Our target is a bacterial DUF721 domain-containing protein.

Target sequence: MSWNSFKNLAKQKTYQSHTWRQAKDSLVIEHANKLLLQMLGDQAENKAQVIYFKNKILTIAVLSDEVLARLTEDKEVFIAAINEHWQQSLVTDLHFLS

Starting nanobody, numbered sequentially along the chain: QVQLVESGGGLVQAGGSLRLSCAASRRHSLLAVMAWFRQAPGKEREFVAKINLEDGSTTYGDSVKGRFTISRDNAEYLVYLQMDSLKPEDTAVYYCAAGHNPNAPPSVGGFSYWGQGTQVTVSS

Modelled complex:
């Protein structure tokens, strides 16, 4: 699956939500992708992306074993950063597609 | 995981100075704010100072403004509290705190990570 195909799939899954929930979920995904870049740096930008958010689980596409290991190790910090920003327990776990 | 380690506490005479240090043990911590709180015996934990790690801006509690300075070291999650003109009422356990919201309110609930605390005693 190409990176562009991943991005298209993520947008498609977002449309399955109610309009107001879709808007908030999209903002959460956008913010989570900013944190991902901050955590992993520019060299990892094309190797991981948050693709959708459902049932308190963020799904992240990961194309590198090194990136997967780093995200697994820092999972709790990543989740805490999201939930503190939104001041809600929005995310409880990560799911990786690799 | 984020761990905070304070150092620099001790006994000092009124009018003296002391510098506290706090180091965050970690790579990839996504910390965006660090702060100092203090707790005197029988009182609730009080906000002392915070620093926004993204833009360097600082906020101080009214009781320490003008006497205490929060600062950070370059390229590290290492934060200092310079305490000048110390008074006996500054006696407390000082806690380092950190979080991921750079605009965290100056309250305990705004911070997710806490150190063990370091005792500062100001004698007169």
């Amino acid at each position: 699956m190409s990176w562009n195909s991943f991005k298209n799939l993520a947008k498609q899954k977002t449309y399955q939500s109610h309009t107001w929930r879709q808007a908030k979920d999209s903002l959460v995904i956008e913010h989570a992708n900013k944190l991902l870049l901050q955590m992993l740096g520019d060299q990892a930008e094309n190797k991981a992306q948050v693709i959708y958010f459902k049932n308190k689980i963020l799904t992240i596409a990961v194309l590198s074993d090194e990136v997967l290991a780093r995200l697994t190790e820092d999972k709790e910090v990543f989740i805490a950063a999201i939930n503190e920003h939104w001041q809600q327990s929005l995310v409880t776990d990560l799911h990786f597609l690799s | 995981q984020v761990q905070l380690v304070e150092s620099g506490g001790g006994l000092v005479q009124a009018g003296g100075s002391l510098r506290l240090s706090c180091a965050a043990s970690r790579r990839h911590s996504l910390l965006a704010v660090m702060a100092w709180f203090r707790q005197a015996p029988g009182k609730e934990r009080e906000f002392v100072a915070k620093i926004n790690l993204e833009d360097g801006s600082t906020t101080y509690g009214d009781s320490v403004k003008g006497r205490f300075t929060i600062s950070r070291d370059n390229a590290e999650y290492l934060v200092y509290l310079q305490m000048d003109s110390l008074k006996p009422e500054d006696t407390a356990v000082y806690y380092c705190a950190a979080g991921h919201n750079p605009n965290a309110p100056p309250s305990v609930g705004g911070f997710s990570y806490w150190g063990q605390g370091t005792q500062v005693t100001v004698s007169s």

Every structure and outcome here reflects how a prediction model saw the interface, and none was measured in a lab.

The first mutant carried L30V, in the binder's CDR1. The original leucine lay against Q38, M39, V77, F78 and A81, a mostly nonpolar patch on the target's helices. Predicted affinity was lower with valine, and the complex had no reliable pose. Valine is a carbon shorter and branches right next to the backbone, so it may have fallen short of a surface that leucine reached. The starting design remained the best design so far.

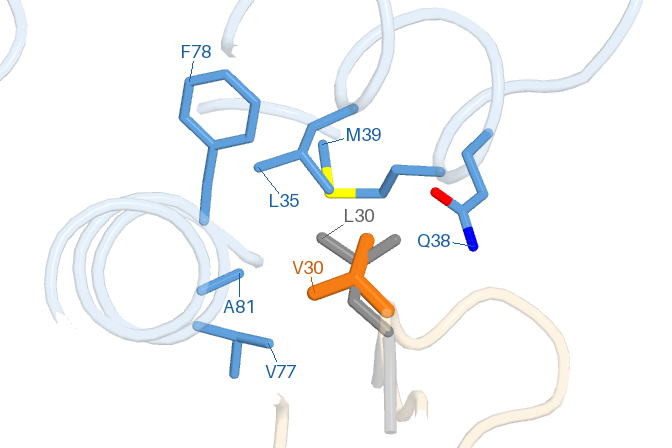
The L30V edit beside target residues Q38, M39, V77, F78 and A81, with the old side chain in gray, the new one in orange and the target's residues in blue. Throughout, dashed lines are the polar contacts of just the one model drawn; a bond that most other predictions lack is treated as absent in the text.

The next mutant, L30E, put a negative charge in place of that same leucine, among the target's M39, V77 and F78. It also scored below the starting design, and the model could not place it with confidence. Burying a carboxylate costs it its water, and these nonpolar neighbours would probably offer little in return. Leucine stayed.

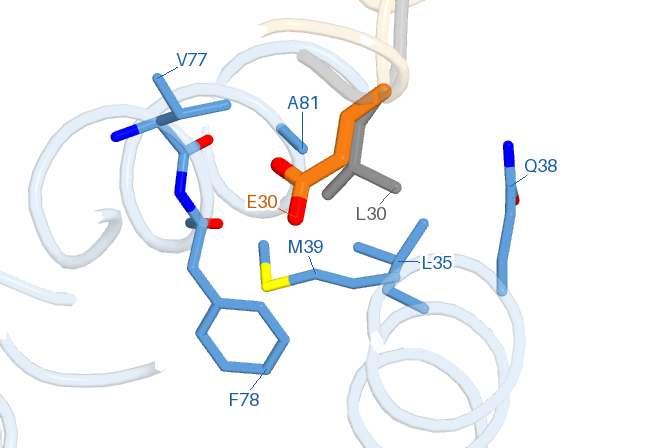
L30E laid onto the earlier design's pose, near target residues L35, Q38, M39, V77 and F78.

Then came two edits together, S29P in CDR1 and H100F in CDR3. The serine had no consistent contact with the target, while the histidine rested on the target's A80, A81 and E84 and made a backbone hydrogen bond to E84. This mutant was a far better predicted binder and became the best design so far, with both edits carried forward.

P29 now lay on the target's M39 and hydrogen bonded through its backbone to Q38. F100 kept the histidine's contacts and extended to V77. Elsewhere, the binder's H28 settled against M39, and the backbones of G109 and S112 bonded to the target's Q87 and E84, respectively. Proline may have stiffened CDR1 in a useful shape, and phenylalanine plausibly suited the valine and alanines better than a polar ring did, but we cannot divide the credit between them.

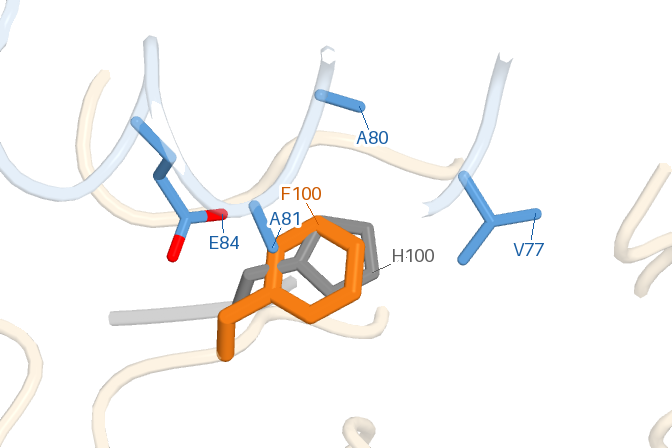
H100F with target residues V77, A80, A81 and E84.

On that new background, L30W was paired with Y113P in CDR3. The leucine now sat against the target's L35, Q38 and M39, and the tyrosine only grazed E76, V77 and A80. The pair was far inferior by the score, gave no trustworthy pose, and was dropped. Tryptophan may have been too bulky for the leucine's place, or proline may have distorted the base of CDR3.

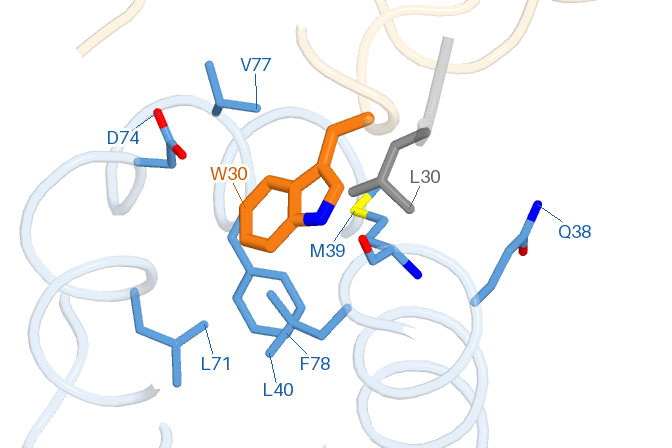
L30W among target residues including Q38, M39, D74, V77 and F78.

Another mutant combined L30E with G99H. Here the leucine on the target's L35, Q38 and M39 was exchanged along with a CDR3 glycine that just brushed E84. Predicted affinity was much lower than for the best design so far, and the binder's placement was uncertain. Glutamate at position 30 had already been unfavorable alone, so it could account for some of the loss. What the histidine added is unknown, and neither edit was kept.

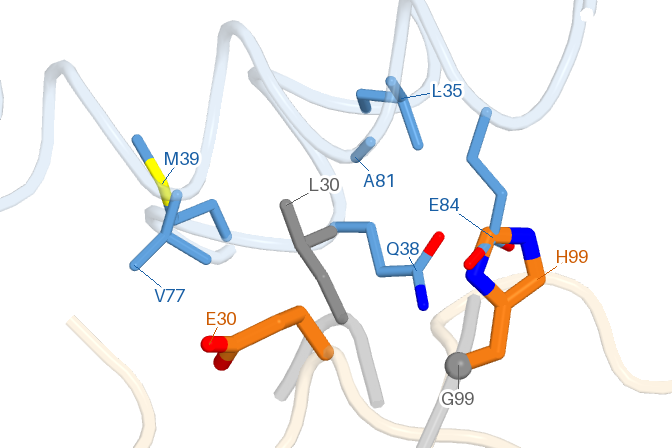
L30E and G99H laid onto the earlier design's pose, with target residues L35, Q38, M39, V77, A81 and E84.

The same two positions were then changed to L30V and G99T, again starting from leucine on the target's L35, Q38 and M39 and glycine at the edge of E84. This mutant scored far below the best design so far and was set aside. Its pose shifted, with V30 still meeting L35 and Q38 but no longer M39. T99 formed a hydrogen bond to E84, while the binder's H28 lost both its contact with M39 and a hydrogen bond to D74, and G109 lost its bond to Q87. Notice that a new hydrogen bond can accompany a poorer interface. Here it apparently could not make up for what was lost elsewhere.

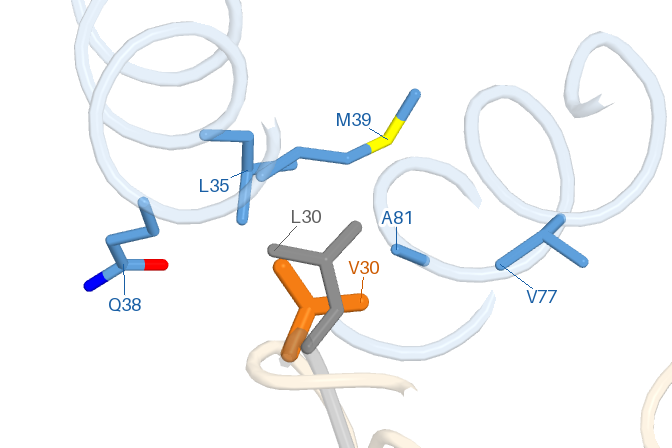
L30V with target residues L35, Q38, M39, V77 and A81.

G99F and Y113K both fell in CDR3, where the glycine had been in slight contact with the target's E84 and the tyrosine with E76, V77 and A80. Together they were expected to hurt binding greatly, and both were discarded. No dependable pose emerged, so the contacts cannot explain the result. One possibility is that these residues mainly support the loop's own shape, which a large ring in place of glycine could disturb.

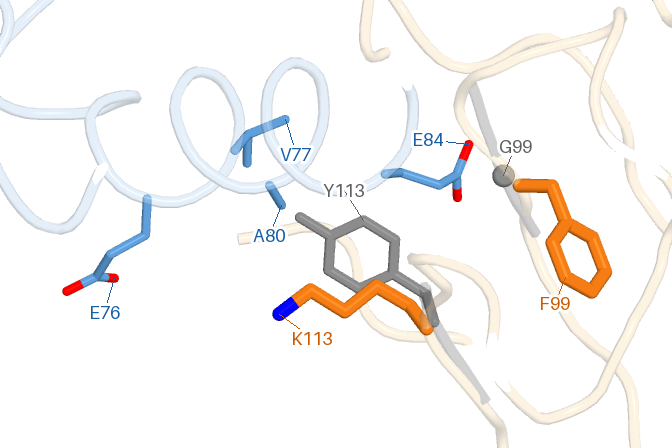
Y113K and G99F laid onto the earlier design's pose, beside target residues E76, V77, A80 and E84.

Next were the neighbouring CDR3 edits F111L and S112Y. The phenylalanine hardly met the target's E84, whereas the serine hydrogen bonded to it through both backbone and side chain. The result was a much poorer predicted binder, without a well-defined pose, and it went no further. Tyrosine probably could not reproduce serine's short-range bond, and leucine may have supported the loop less well than the ring did. Either edit could be responsible.

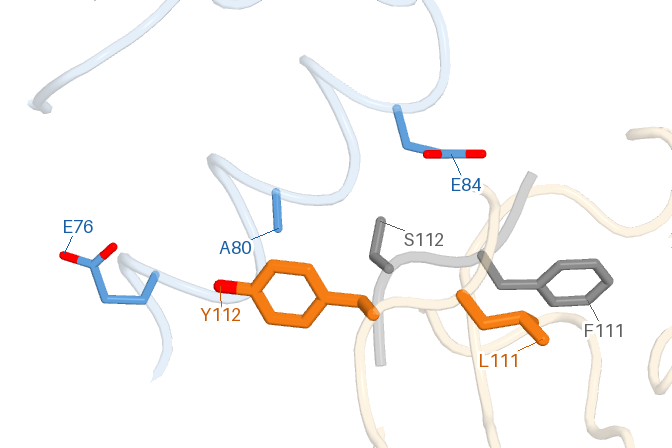
S112Y and F111L near target residues E76, A80 and E84.

F100N was a single edit to the ring that covered the target's V77, A80, A81 and E84 and bonded to E84 through its backbone. By the score, this mutant was far inferior. Asparagine kept A81, E84 and the backbone bond, and even added a side-chain hydrogen bond to E84, but it gave up V77 and A80. New contacts from the binder's L30 to V77 and from S112 to E84 did not rescue it. This suggests that covering the nonpolar face of the helix matters more at position 100 than an extra polar bond. Phenylalanine was retained.

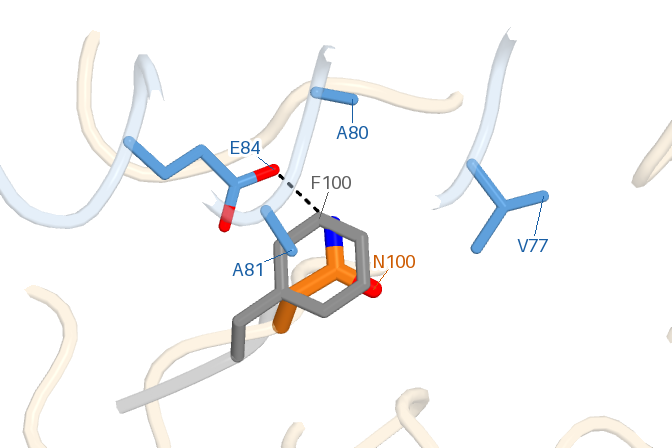
F100N with target residues V77, A80, A81 and E84.

The following mutant made two conservative swaps, L30I and F100L. The leucine had been touching the target's L35, Q38 and M39, and the phenylalanine V77, A80, A81 and E84. Predicted affinity fell steeply, the model found no convincing arrangement, and the edits were not kept. Both new side chains are hydrophobic, so shape is the likelier issue: isoleucine branches earlier than leucine, and leucine lacks phenylalanine's broad, flat face.

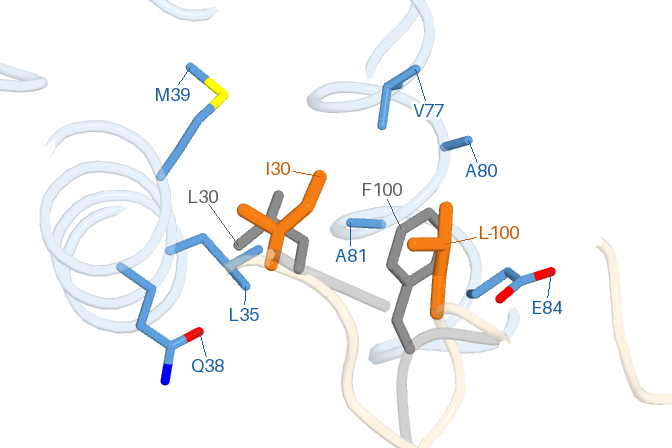
L30I and F100L with target residues L35, Q38, M39, V77, A80, A81 and E84.

With P29I we return to the CDR1 proline, which leaned on the target's M39 and made a backbone hydrogen bond to Q38. This edit was expected to hurt binding. Isoleucine only skimmed those residues, and the hydrogen bond was gone. Proline therefore contributed in its own right, perhaps by holding the backbone where Q38 could meet it, and it remained in place.

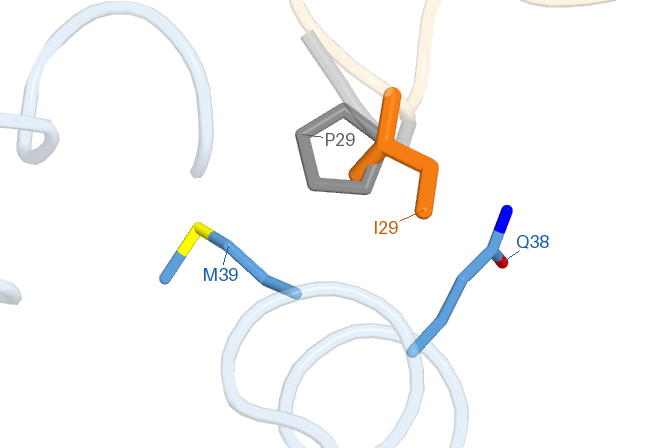
P29I beside target residues Q38 and M39.

H28Y in CDR1 then came with G109S in CDR3. The histidine had touched the target's M39 and V77 and hydrogen bonded to D74, and the glycine's backbone had bonded to Q87. This mutant scored above the best design so far and replaced it, bringing both edits along.

Y28 kept only the contact with V77, and S109 had no lasting contact at all. The backbone bonds from the binder's F100 and S112 to E84 also disappeared, while its R26 came against the target's E73 and its L30 against V77. Closer packing around V77 may have helped, but the contacts do not readily explain the gain, and neither edit was tested alone.

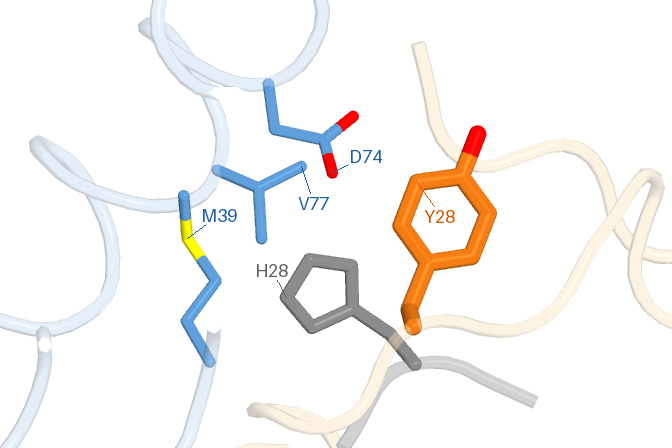
H28Y with target residues M39, D74 and V77.

From there, L30M was combined with S112G. The leucine by now nestled among the target's L35, Q38, M39, V77 and F78, and the serine was only marginally in touch with E84. Here we had a far poorer predicted binder, with no credible pose, and both edits were left behind. Flexible, unbranched methionine may have filled the patch less snugly, and glycine may have loosened CDR3.

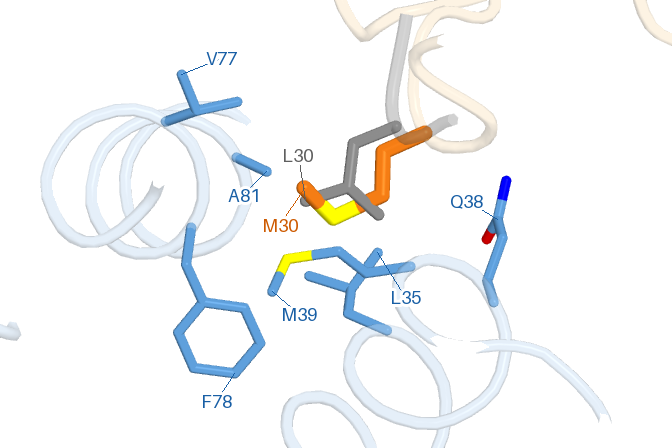
L30M among target residues L35, Q38, M39, V77, F78 and A81.

G110R changed a CDR3 glycine that had made no persistent contact with the target. Predicted affinity was higher, and this mutant took over as the best design so far. The arginine formed a salt bridge with the target's E84, although the binder's R26 stopped packing against E73. A long, positively charged side chain suits an acidic residue at the edge of a nonpolar patch, and since this was the only edit, that pairing is the likely source of the gain.

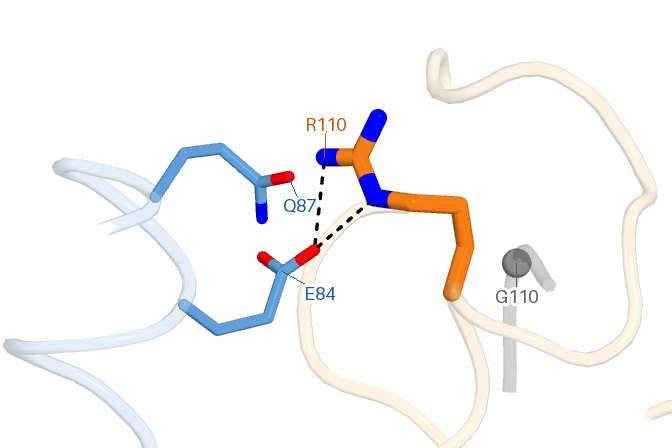
G110R with target residues E84 and Q87.

Y28R introduced an arginine in CDR1, in place of the tyrosine resting on the target's V77. It scored well below the best design so far, a large loss, so tyrosine stayed. R28 found no stable partner, even with the acidic D74 nearby. The binder's P29 lost its bond to Q38 and L30 lost L35, while P29 picked up D74 and R110 picked up Q87. The ring on V77 may have been helping to seat the whole of CDR1.

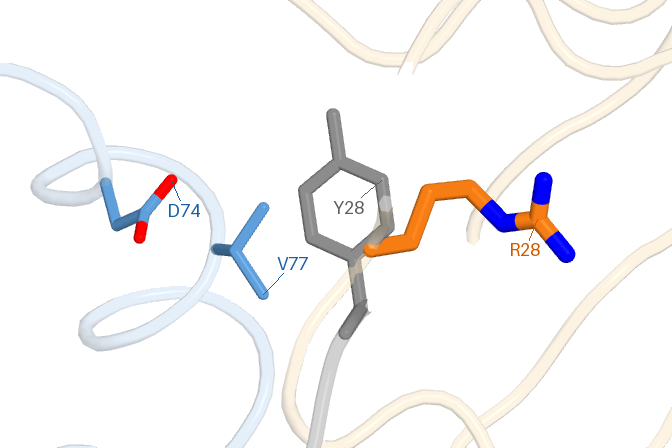
Y28R near target residues D74 and V77.

Another pair, Y28Q and Y113S, replaced the tyrosine on the target's V77 and the one that lightly touched E76, V77 and A80. These edits were expected to hurt badly, left the pose unresolved, and were not adopted. The result fits a preference for a ring at position 28, though removing Y113 could also have mattered.

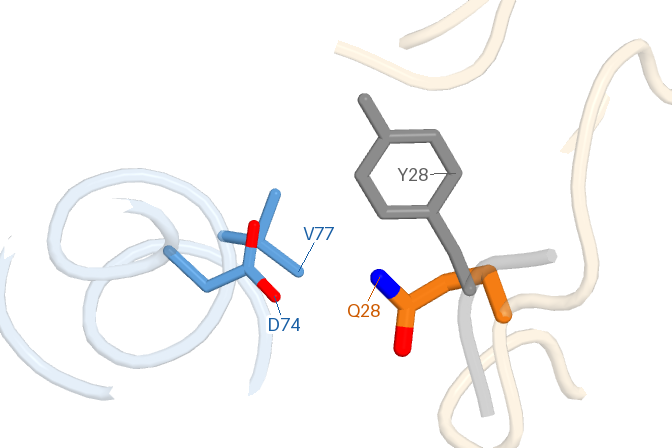
Y28Q near target residues D74 and V77.

The best design overall was thus the one reached with G110R, which also carried H28Y, S29P, H100F and G109S. It was a far better predicted binder than the starting nanobody, and its interface was modelled with confidence.

Final sequence: QVQLVESGGGLVQAGGSLRLSCAASRRYPLLAVMAWFRQAPGKEREFVAKINLEDGSTTYGDSVKGRFTISRDNAEYLVYLQMDSLKPEDTAVYYCAAGFNPNAPPSVSRFSYWGQGTQVTVSS

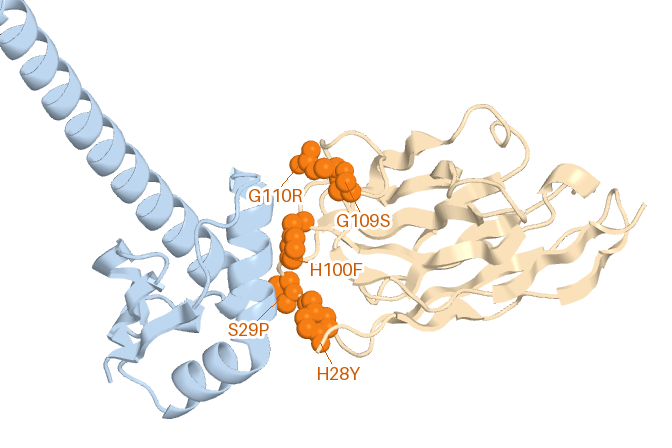
The whole final complex, with the target in pale blue, the binder in pale orange and the side chains that differ from the start as orange spheres.

So what does this target want? The predictions favor close nonpolar packing on its helices. In the binder, that means leucine at position 30, against L35, Q38, M39, V77 and F78, and phenylalanine at 100, across V77, A80, A81 and E84. They favor proline at 29, lying on M39 with its backbone bonded to Q38, and a ring such as tyrosine at 28, on V77. Positive charge suited the acidic rim, where R110 paired with E84 and the unedited R26 formed salt bridges with E73 and D74 in the final model.

The predictions argue against shortening or charging L30, and no other replacement there did well either. They also discourage a small polar residue at 100, arginine at 28, and trading nonpolar contact for a hydrogen bond. Binder positions 99 and 111 to 113 call for caution, since every mutant that changed them scored far lower, though always with two edits at once.